Researcher: The target is a bacterial PilZ domain-containing protein, or possibly one domain of it: MLKLQYTENGLFMERVSGSVETMVAQRTALVLRAGRSLHLQLGRASFLLPADMPTLAELEVLIWMEQSSQITICLVDLDTVEVSVAGIWVTEQVDAEDGIFLATTPIAIEALIEQLWQQAQKAISSTA

The starting antibody Fv, numbered sequentially along each chain, is: VH: EVQLVQSGAEVKKPGESLKISCKGSGYKDRFTLIGWVRQMPGKGLEWMGIIATSLSLTRYSPSFQGQVTISADKSISTAYLQWSSLKASDTAMYYCARQEPNLRGLDFWGQGTLVTVSS VL: DIQMTQSPSSLSASVGDRVTITCRASQSVSKYLNWYQQKPGKAPKLLIYAASNLQSGVPSRFSGSGSGTDFTLTISSLQPEDFATYYCQQSYIPPGTFGQGTKVEVK

The predicted pose of the binder on its target:
Amino acid sequence: MLKLQYTENGLFMERVSGSVETMVAQRTALVLRAGRSLHLQLGRASFLLPADMPTLAELEVLIWMEQSSQITICLVDLDTVEVSVAGIWVTEQVDAEDGIFLATTPIAIEALIEQLWQQAQKAISSTA
Amino acid sequence: EVQLVQSGAEVKKPGESLKISCKGSGYKDRFTLIGWVRQMPGKGLEWMGIIATSLSLTRYSPSFQGQVTISADKSISTAYLQWSSLKASDTAMYYCARQEPNLRGLDFWGQGTLVTVSS
Amino acid sequence: DIQMTQSPSSLSASVGDRVTITCRASQSVSKYLNWYQQKPGKAPKLLIYAASNLQSGVPSRFSGSGSGTDFTLTISSLQPEDFATYYCQQSYIPPGTFGQGTKVEVK
Repeated sequence: MLKLQYTENGLFMERVSGSVETMVAQRTALVLRAGRSLHLQLGRASFLLPADMPTLAELEVLIWMEQSSQITICLVDLDTVEVSVAGIWVTEQVDAEDGIFLATTPIAIEALIEQLWQQAQKAISSTA
Repeated sequence: EVQLVQSGAEVKKPGESLKISCKGSGYKDRFTLIGWVRQMPGKGLEWMGIIATSLSLTRYSPSFQGQVTISADKSISTAYLQWSSLKASDTAMYYCARQEPNLRGLDFWGQGTLVTVSS
Repeated sequence: DIQMTQSPSSLSASVGDRVTITCRASQSVSKYLNWYQQKPGKAPKLLIYAASNLQSGVPSRFSGSGSGTDFTLTISSLQPEDFATYYCQQSYIPPGTFGQGTKVEVK
């Protein structure tokens, strides 16, 4: 599955093995030992990609081929698209500004999304 | 300009295997979508399936799932339609066509391959 | 699967007539509706894509309209070369279902 972690320092994205149920159970055990509670909410998470990435068209084809409503791509401006994915927010507090999002995307789509995100992050780093 | 050239007409017996081809000129990139369309004698057009050649990903109509295999060889810009065991009811014209990825029209068509299956 | 129903199944017309062919989808296909022309012994040819966009090289007497479930192909003044069979096709979701066709014949 695809794990998105939203922090003050930005979005961290990785593919992780295992089920959503296993990840939630492990997180719940840690939170309860610390005397805290865990909140789960179905929803969507979004992130931005450059609109001119060569492999972005492959993602659009793949979304169509899979007939997935779990993923959408929208132009935000001439240079930027927003990718939105369905999944589960895992937070420790109601109204928390940070948290973990576990995407429920098909395996083929999650691999390409991670690849696109990593490519976009490398391009930002190399221009610094 | 995309051009699609299909393999020649086939005359087969029931139970034989067959693989027909669709070779593209101007298969430029990883974004090529090739669909297969059947037209039985005197009948309309039937969508069989589609392949995204760059992703090696196929989608079949339920009516054709498990009945045919769609594949591609990207190195020679060629898509294939294959039967493991032909039936007399497979007698038809078979077209390949490129689907434009954004607006999704079948904008370039092959000339068709007539397949005749008879005893 | 989305069912595509064309009306009429056939029609007879004279050169110069306005011809209207309709296509109904069993559920919304947004704008993703294409029209094709097929002459005997030939591959189909794309006329209209995304409901109303004219394919390059197609005469301006052809037009398409509609969105959602109800779509129309119009030939404003039928020409001798327009006697053919016409198909609609949805490309909103796989499978990309075709209508059963409309044969336009000389009267």

Where does it sit?

Modeller: Mainly on a helical stretch of the target, including E58, V61, L62, W64 and M65, and on the adjoining loop residue Q67. The heavy chain lies along the helix, while CDR-L3 meets W64 and Q67. All structures here, and all verdicts on binding, are computed rather than measured.

Researcher: The first variant pairs heavy I50->W with heavy R104->W. What happens?

Modeller: I50, in CDR-H2, rests against target W64 and M65, and R104, in CDR-H3, also meets W64. Predicted affinity decreases sharply. No reliable pose emerges, so the new contacts are unknown. Two large rings may crowd W64, but neither mutation can be blamed alone.

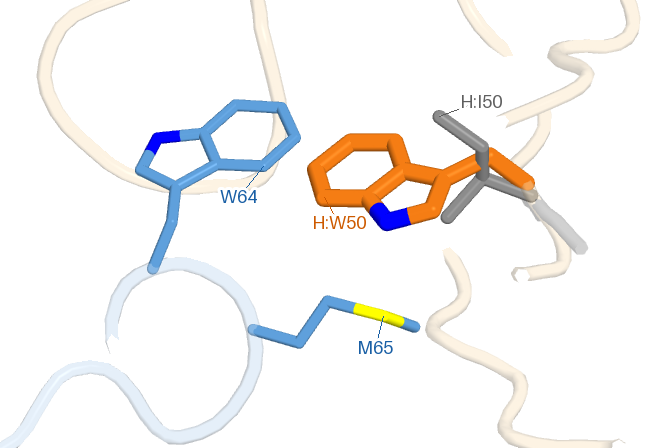
Heavy I50->W beside target W64 and M65, with the old side chain gray, the new one orange and target residues blue. The close-ups each come from a single predicted structure, whose polar contacts are dashed; only those that persist from model to model count as bonds in the text.

Researcher: What about heavy R104->L with light P94->H?

Modeller: R104 leans on target W64. P94, in CDR-L3, touches W64 and Q67, and its backbone hydrogen-bonds to Q67. This variant underperforms in silico. Its placement is uncertain, and either mutation could be responsible.

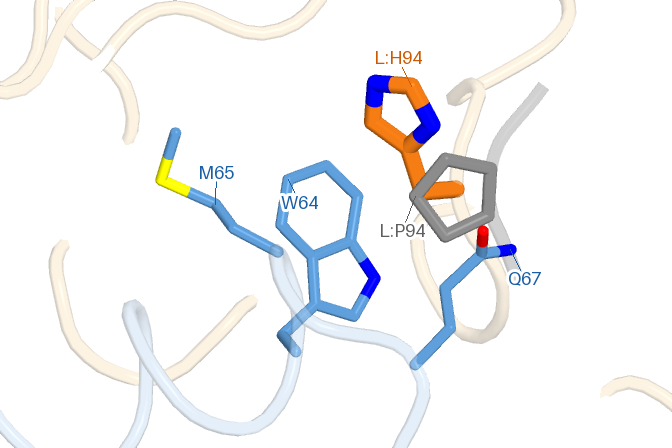
Light P94->H with target W64, M65 and Q67.

Researcher: And light P94->K alone?

Modeller: That replaces the same proline beside target W64 and Q67, and predicted affinity decreases steeply. Again there is no trustworthy pose. Proline restricts the backbone and offers a compact nonpolar surface, so it may shape the loop in a way lysine and histidine cannot.

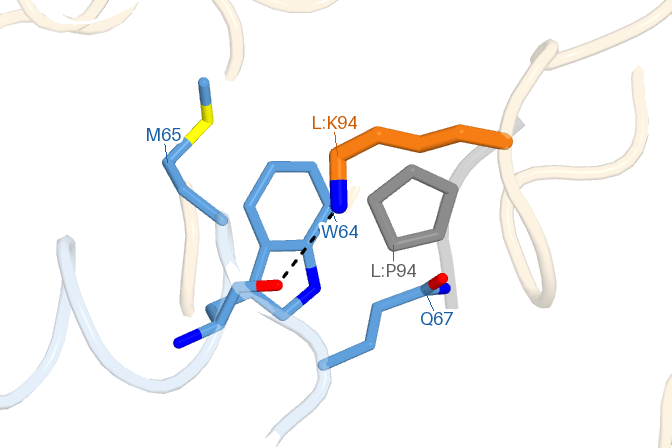
Light P94->K with target W64, M65 and Q67.

Researcher: How does heavy R59->W fare?

Modeller: R59, in CDR-H2, lies against target M65. The variant underperforms in silico and cannot be placed with confidence. A rigid ring may be a poor substitute for arginine's flexible chain and polar tip.

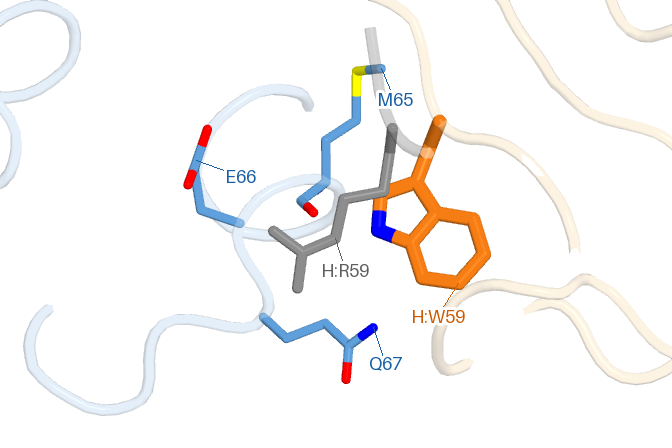
Heavy R59->W near target M65, E66 and Q67.

Researcher: Suppose heavy R59->A comes with heavy R30->N?

Modeller: Besides R59's contact with M65, this alters a CDR-H1 residue that grazes target E58. Predicted affinity decreases, with no dependable pose. Both losses at 59 fit a preference for arginine, though R30->N could contribute here. The starting design remains the current lead.

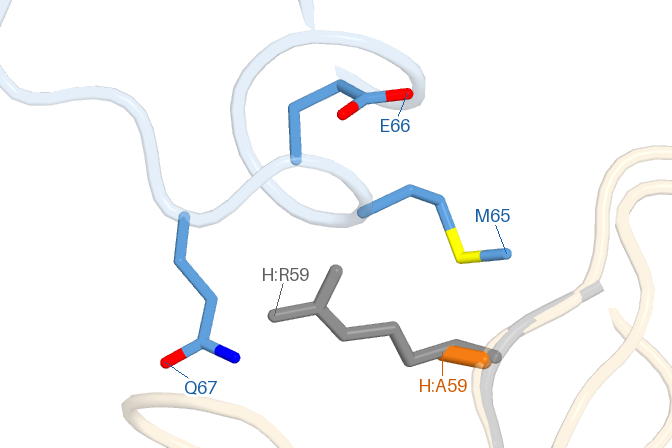
Heavy R59->A, laid onto the earlier design's pose, near target M65, E66 and Q67.

Researcher: What does light Y92->N do?

Modeller: Y92, in CDR-L3, hydrogen-bonds to target W64 through its backbone. Predicted affinity is essentially unchanged. N92 keeps that bond and adds a backbone bond to Q67, without evident benefit. The side chain probably matters little, and the mutation is not kept.

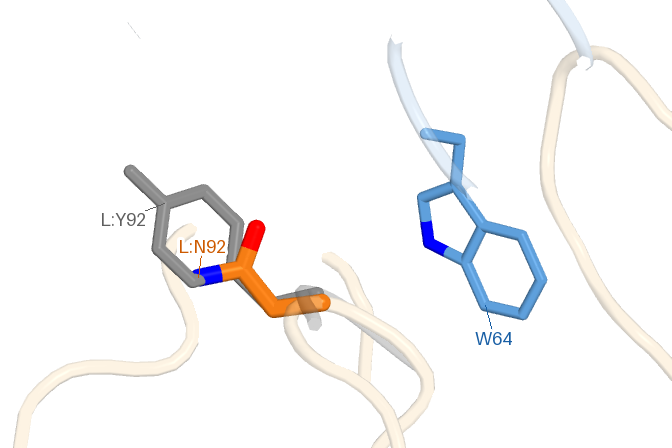
Light Y92->N beside target W64.

Researcher: Next, heavy F31->I together with light I93->Q?

Modeller: F31, in CDR-H1, contacts target E58, and I93, in CDR-L3, contacts Q67. The pair outperforms in silico and becomes the current lead. I31 reaches V61 as well as E58, Q93 stays against Q67, and heavy R30 now touches target P54 and hydrogen-bonds to its backbone. A smaller branched residue may settle better on the helix, and glutamine may suit its polar neighbour, but the credit cannot be divided.

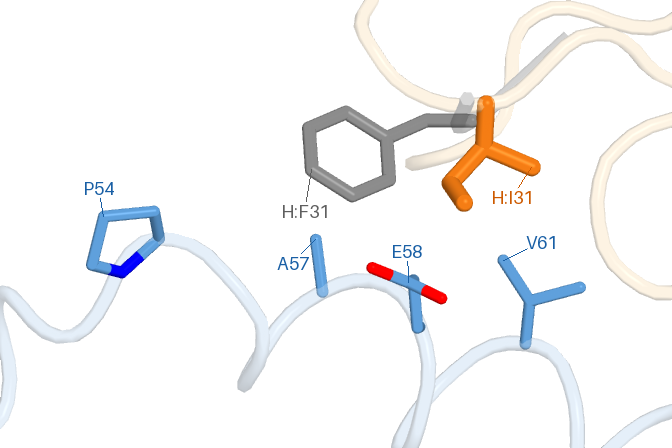
Heavy F31->I with target P54, A57, E58 and V61.

Researcher: From there, heavy L57->H?

Modeller: L57, in CDR-H2, now lies on target L62 and M65. Predicted affinity increases, so this joins the current lead. H57 retains both contacts and hydrogen-bonds to E66. Target M65 also gains heavy A52 and light P94 as neighbours while losing heavy I50. Histidine likely suits this border, covering nonpolar side chains with its ring while offering a nitrogen to the acid.

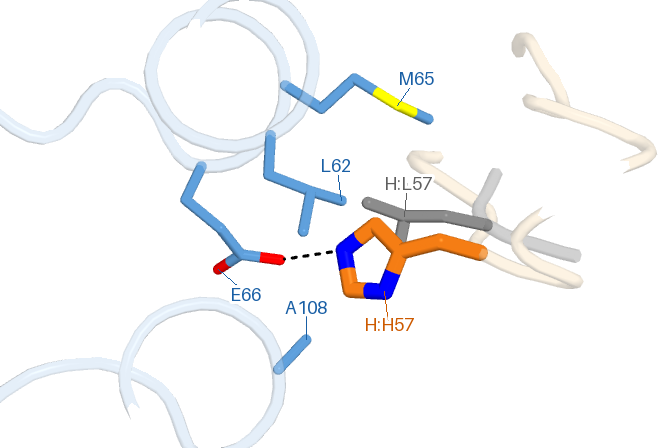
Heavy L57->H with target L62, M65, E66 and A108.

Researcher: What of light Y92->H?

Modeller: The tyrosine still makes its backbone bond to target W64. The variant performs about level with the current lead in silico and is set aside. H92 makes the same bond, again suggesting that the main chain does the work.

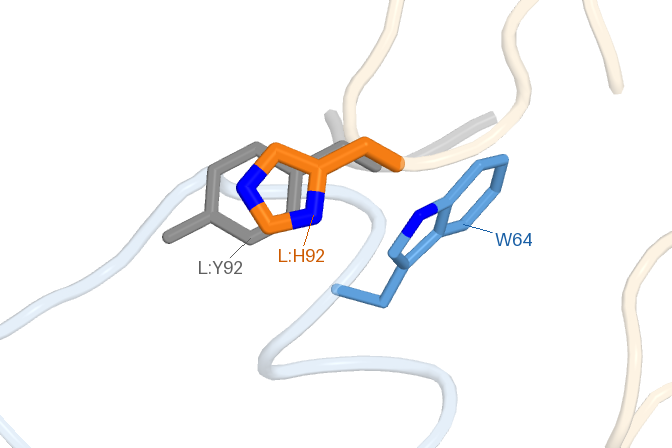
Light Y92->H beside target W64.

Researcher: And heavy P101->L?

Modeller: P101, in CDR-H3, has no consistent contact with the target. Predicted affinity holds about steady, so proline stays. L101 brushes target V61, while heavy L33 loses V61 and heavy R30 loses its bond to P54. These shifts may simply offset one another.

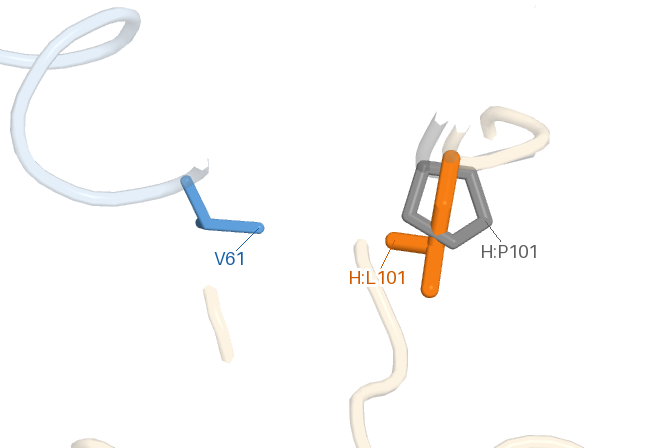
Heavy P101->L near target V61.

Researcher: How about heavy A52->L?

Modeller: A52, in CDR-H2, touches only target M65. Leucine outperforms it in silico and enters the current lead. L52 spans V61, L62 and M65, and heavy S54 gains a hydrogen bond to E58, although heavy I31 loses V61 and heavy Q99 loses W64. The larger nonpolar side chain probably fills space over the hydrophobic helix face that alanine leaves empty.

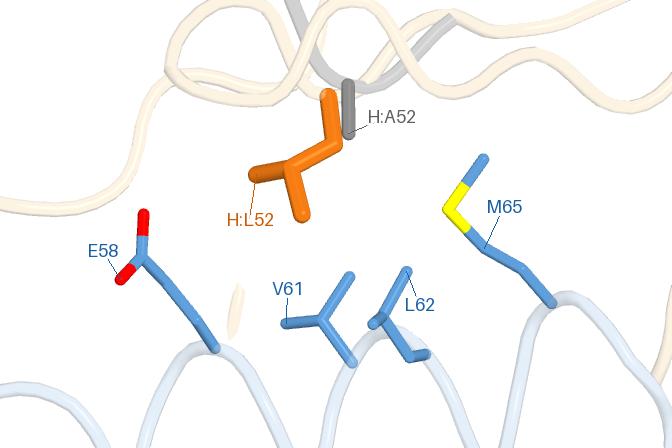
Heavy A52->L with target E58, V61, L62 and M65.

Researcher: Does heavy T58->S matter?

Modeller: T58, in CDR-H2, only skims target M65. Predicted affinity stays much the same, and threonine is retained. Serine is equally peripheral, so the missing methyl group seems unimportant.

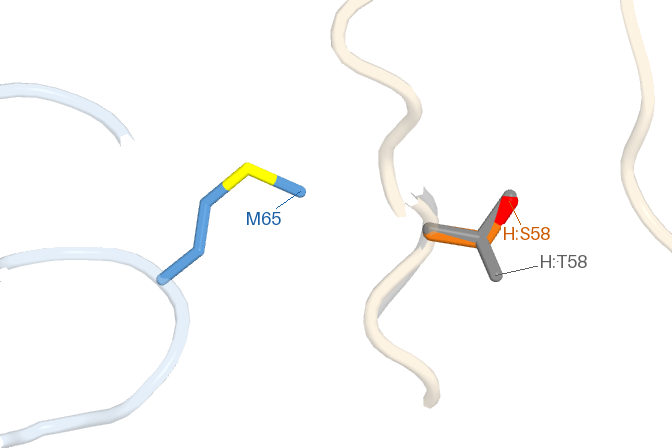
Heavy T58->S near target M65.

Researcher: What happens with heavy I50->Y?

Modeller: I50 now contacts just target W64. The variant underperforms in silico by a wide margin. Y50 still meets W64, and heavy L33 gains M65, so the contacts do not explain the drop. Together with the earlier tryptophan variant, it suggests limited room for an aromatic ring.

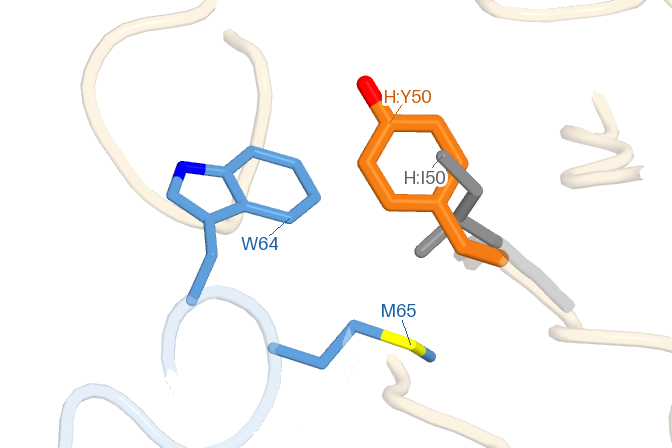
Heavy I50->Y with target W64 and M65.

Researcher: And light S91->N?

Modeller: S91, in CDR-L3, makes a backbone hydrogen bond to target W64. Predicted affinity is about the same, and serine stays. N91 has only a glancing contact with W64, which suggests that this bond is dispensable.

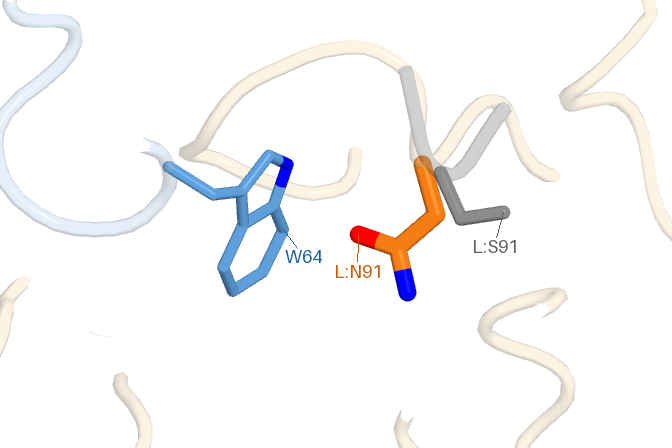
Light S91->N beside target W64.

Researcher: What about heavy L33->D?

Modeller: L33, in CDR-H1, sits against target V61. Predicted affinity decreases. D33 hardly reaches V61, and heavy L52 loses M65, though heavy Q99 regains W64. A short, charged side chain is probably a poor partner for this nonpolar patch.

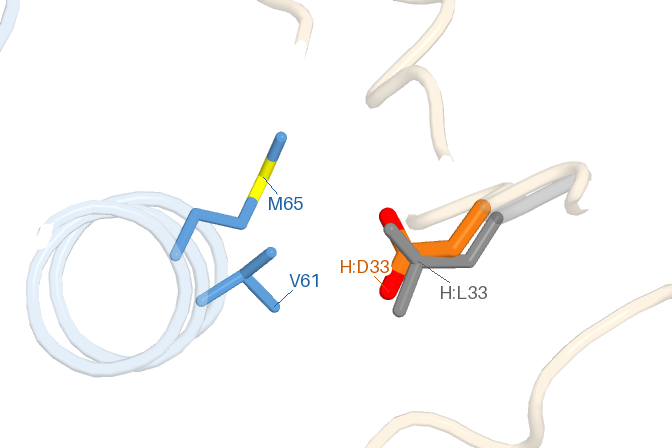
Heavy L33->D with target V61 and M65.

Researcher: Then heavy L33->F with heavy L55->Y?

Modeller: L33 covers target V61, and L55, in CDR-H2, lies against E58 and L62. This variant underperforms heavily in silico. Yet F33 touches V61, W64 and M65, while Y55 hydrogen-bonds to E58 and Q115 and contacts L112. Meanwhile, position 55 leaves L62, heavy R30 loses its salt bridge to E58, and heavy L52 loses M65. One or both rings may displace better interactions, so more contacts need not help.

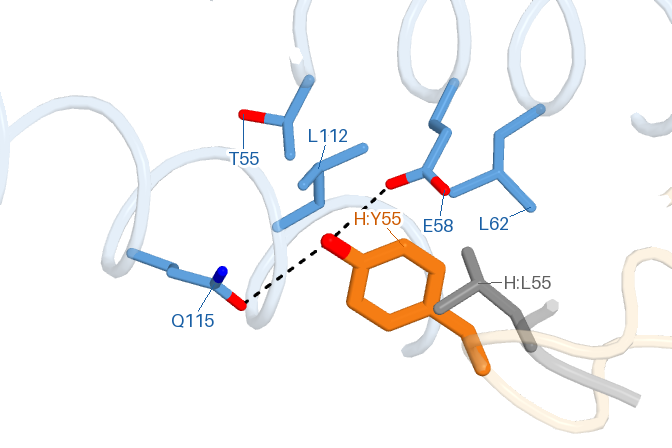
Heavy L55->Y with target T55, E58, L62, L112 and Q115.

Researcher: And heavy L55->E with light Y92->V?

Modeller: L55 contacts target E58 and L62, and Y92 has its backbone bond to W64. Predicted affinity decreases. V92 preserves that bond, whereas E55 gives up L62 and brings a negative charge close to E58. Repulsion and lost nonpolar contact are likely causes, given the tolerance at light 92, but neither mutation is isolated.

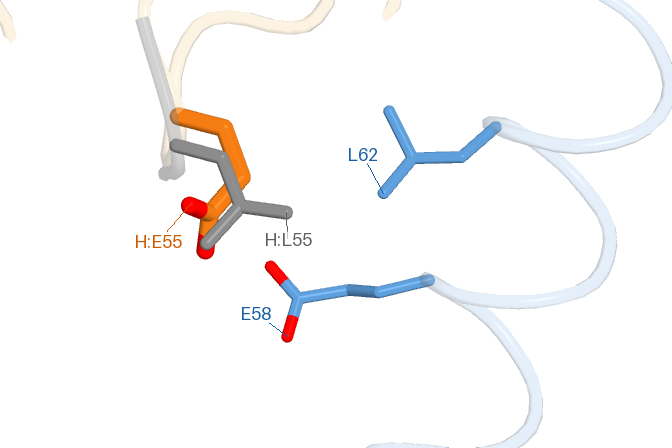
Heavy L55->E with target E58 and L62.

Researcher: Which design comes out best overall?

Modeller: The one carrying heavy F31->I, A52->L and L57->H with light I93->Q. It far outperforms the start in silico, and its predicted interface is moderately confident. Its sequence is: VH: EVQLVQSGAEVKKPGESLKISCKGSGYKDRITLIGWVRQMPGKGLEWMGIILTSLSHTRYSPSFQGQVTISADKSISTAYLQWSSLKASDTAMYYCARQEPNLRGLDFWGQGTLVTVSS VL: DIQMTQSPSSLSASVGDRVTITCRASQSVSKYLNWYQQKPGKAPKLLIYAASNLQSGVPSRFSGSGSGTDFTLTISSLQPEDFATYYCQQSYQPPGTFGQGTKVEVK

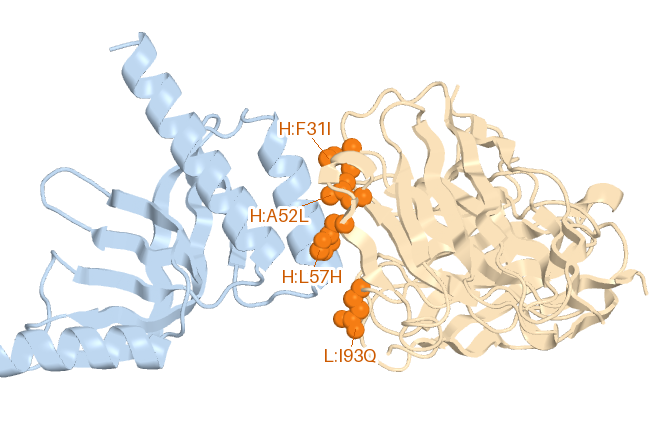
The final complex, with the target pale blue, the binder pale orange and side chains that differ from the start as orange spheres.

Researcher: So what does this target want from a binder?

Modeller: The predictions favor medium-sized aliphatic side chains over target V61, L62, W64 and M65, supplied by heavy L33, I50, L52 and L55. Around that core they favor polar partners: heavy R30 and S54 for target E58, heavy H57 for E66, and heavy R59 for Q67 and the M65 backbone. Heavy I31 and light Q93 are favored as a pair. Light P94 looks worth keeping, as does heavy R104 against W64, though the latter is never changed alone.

Light 91 and 92 and heavy 58 and 101 tolerate the substitutions tried. The predictions argue against large aromatics at heavy 50 or 59, lysine at light 94 and an acid at heavy 33. Less certainly, they also disfavor aromatics at heavy 33 and 55 together, and an acid at heavy 55 facing target E58.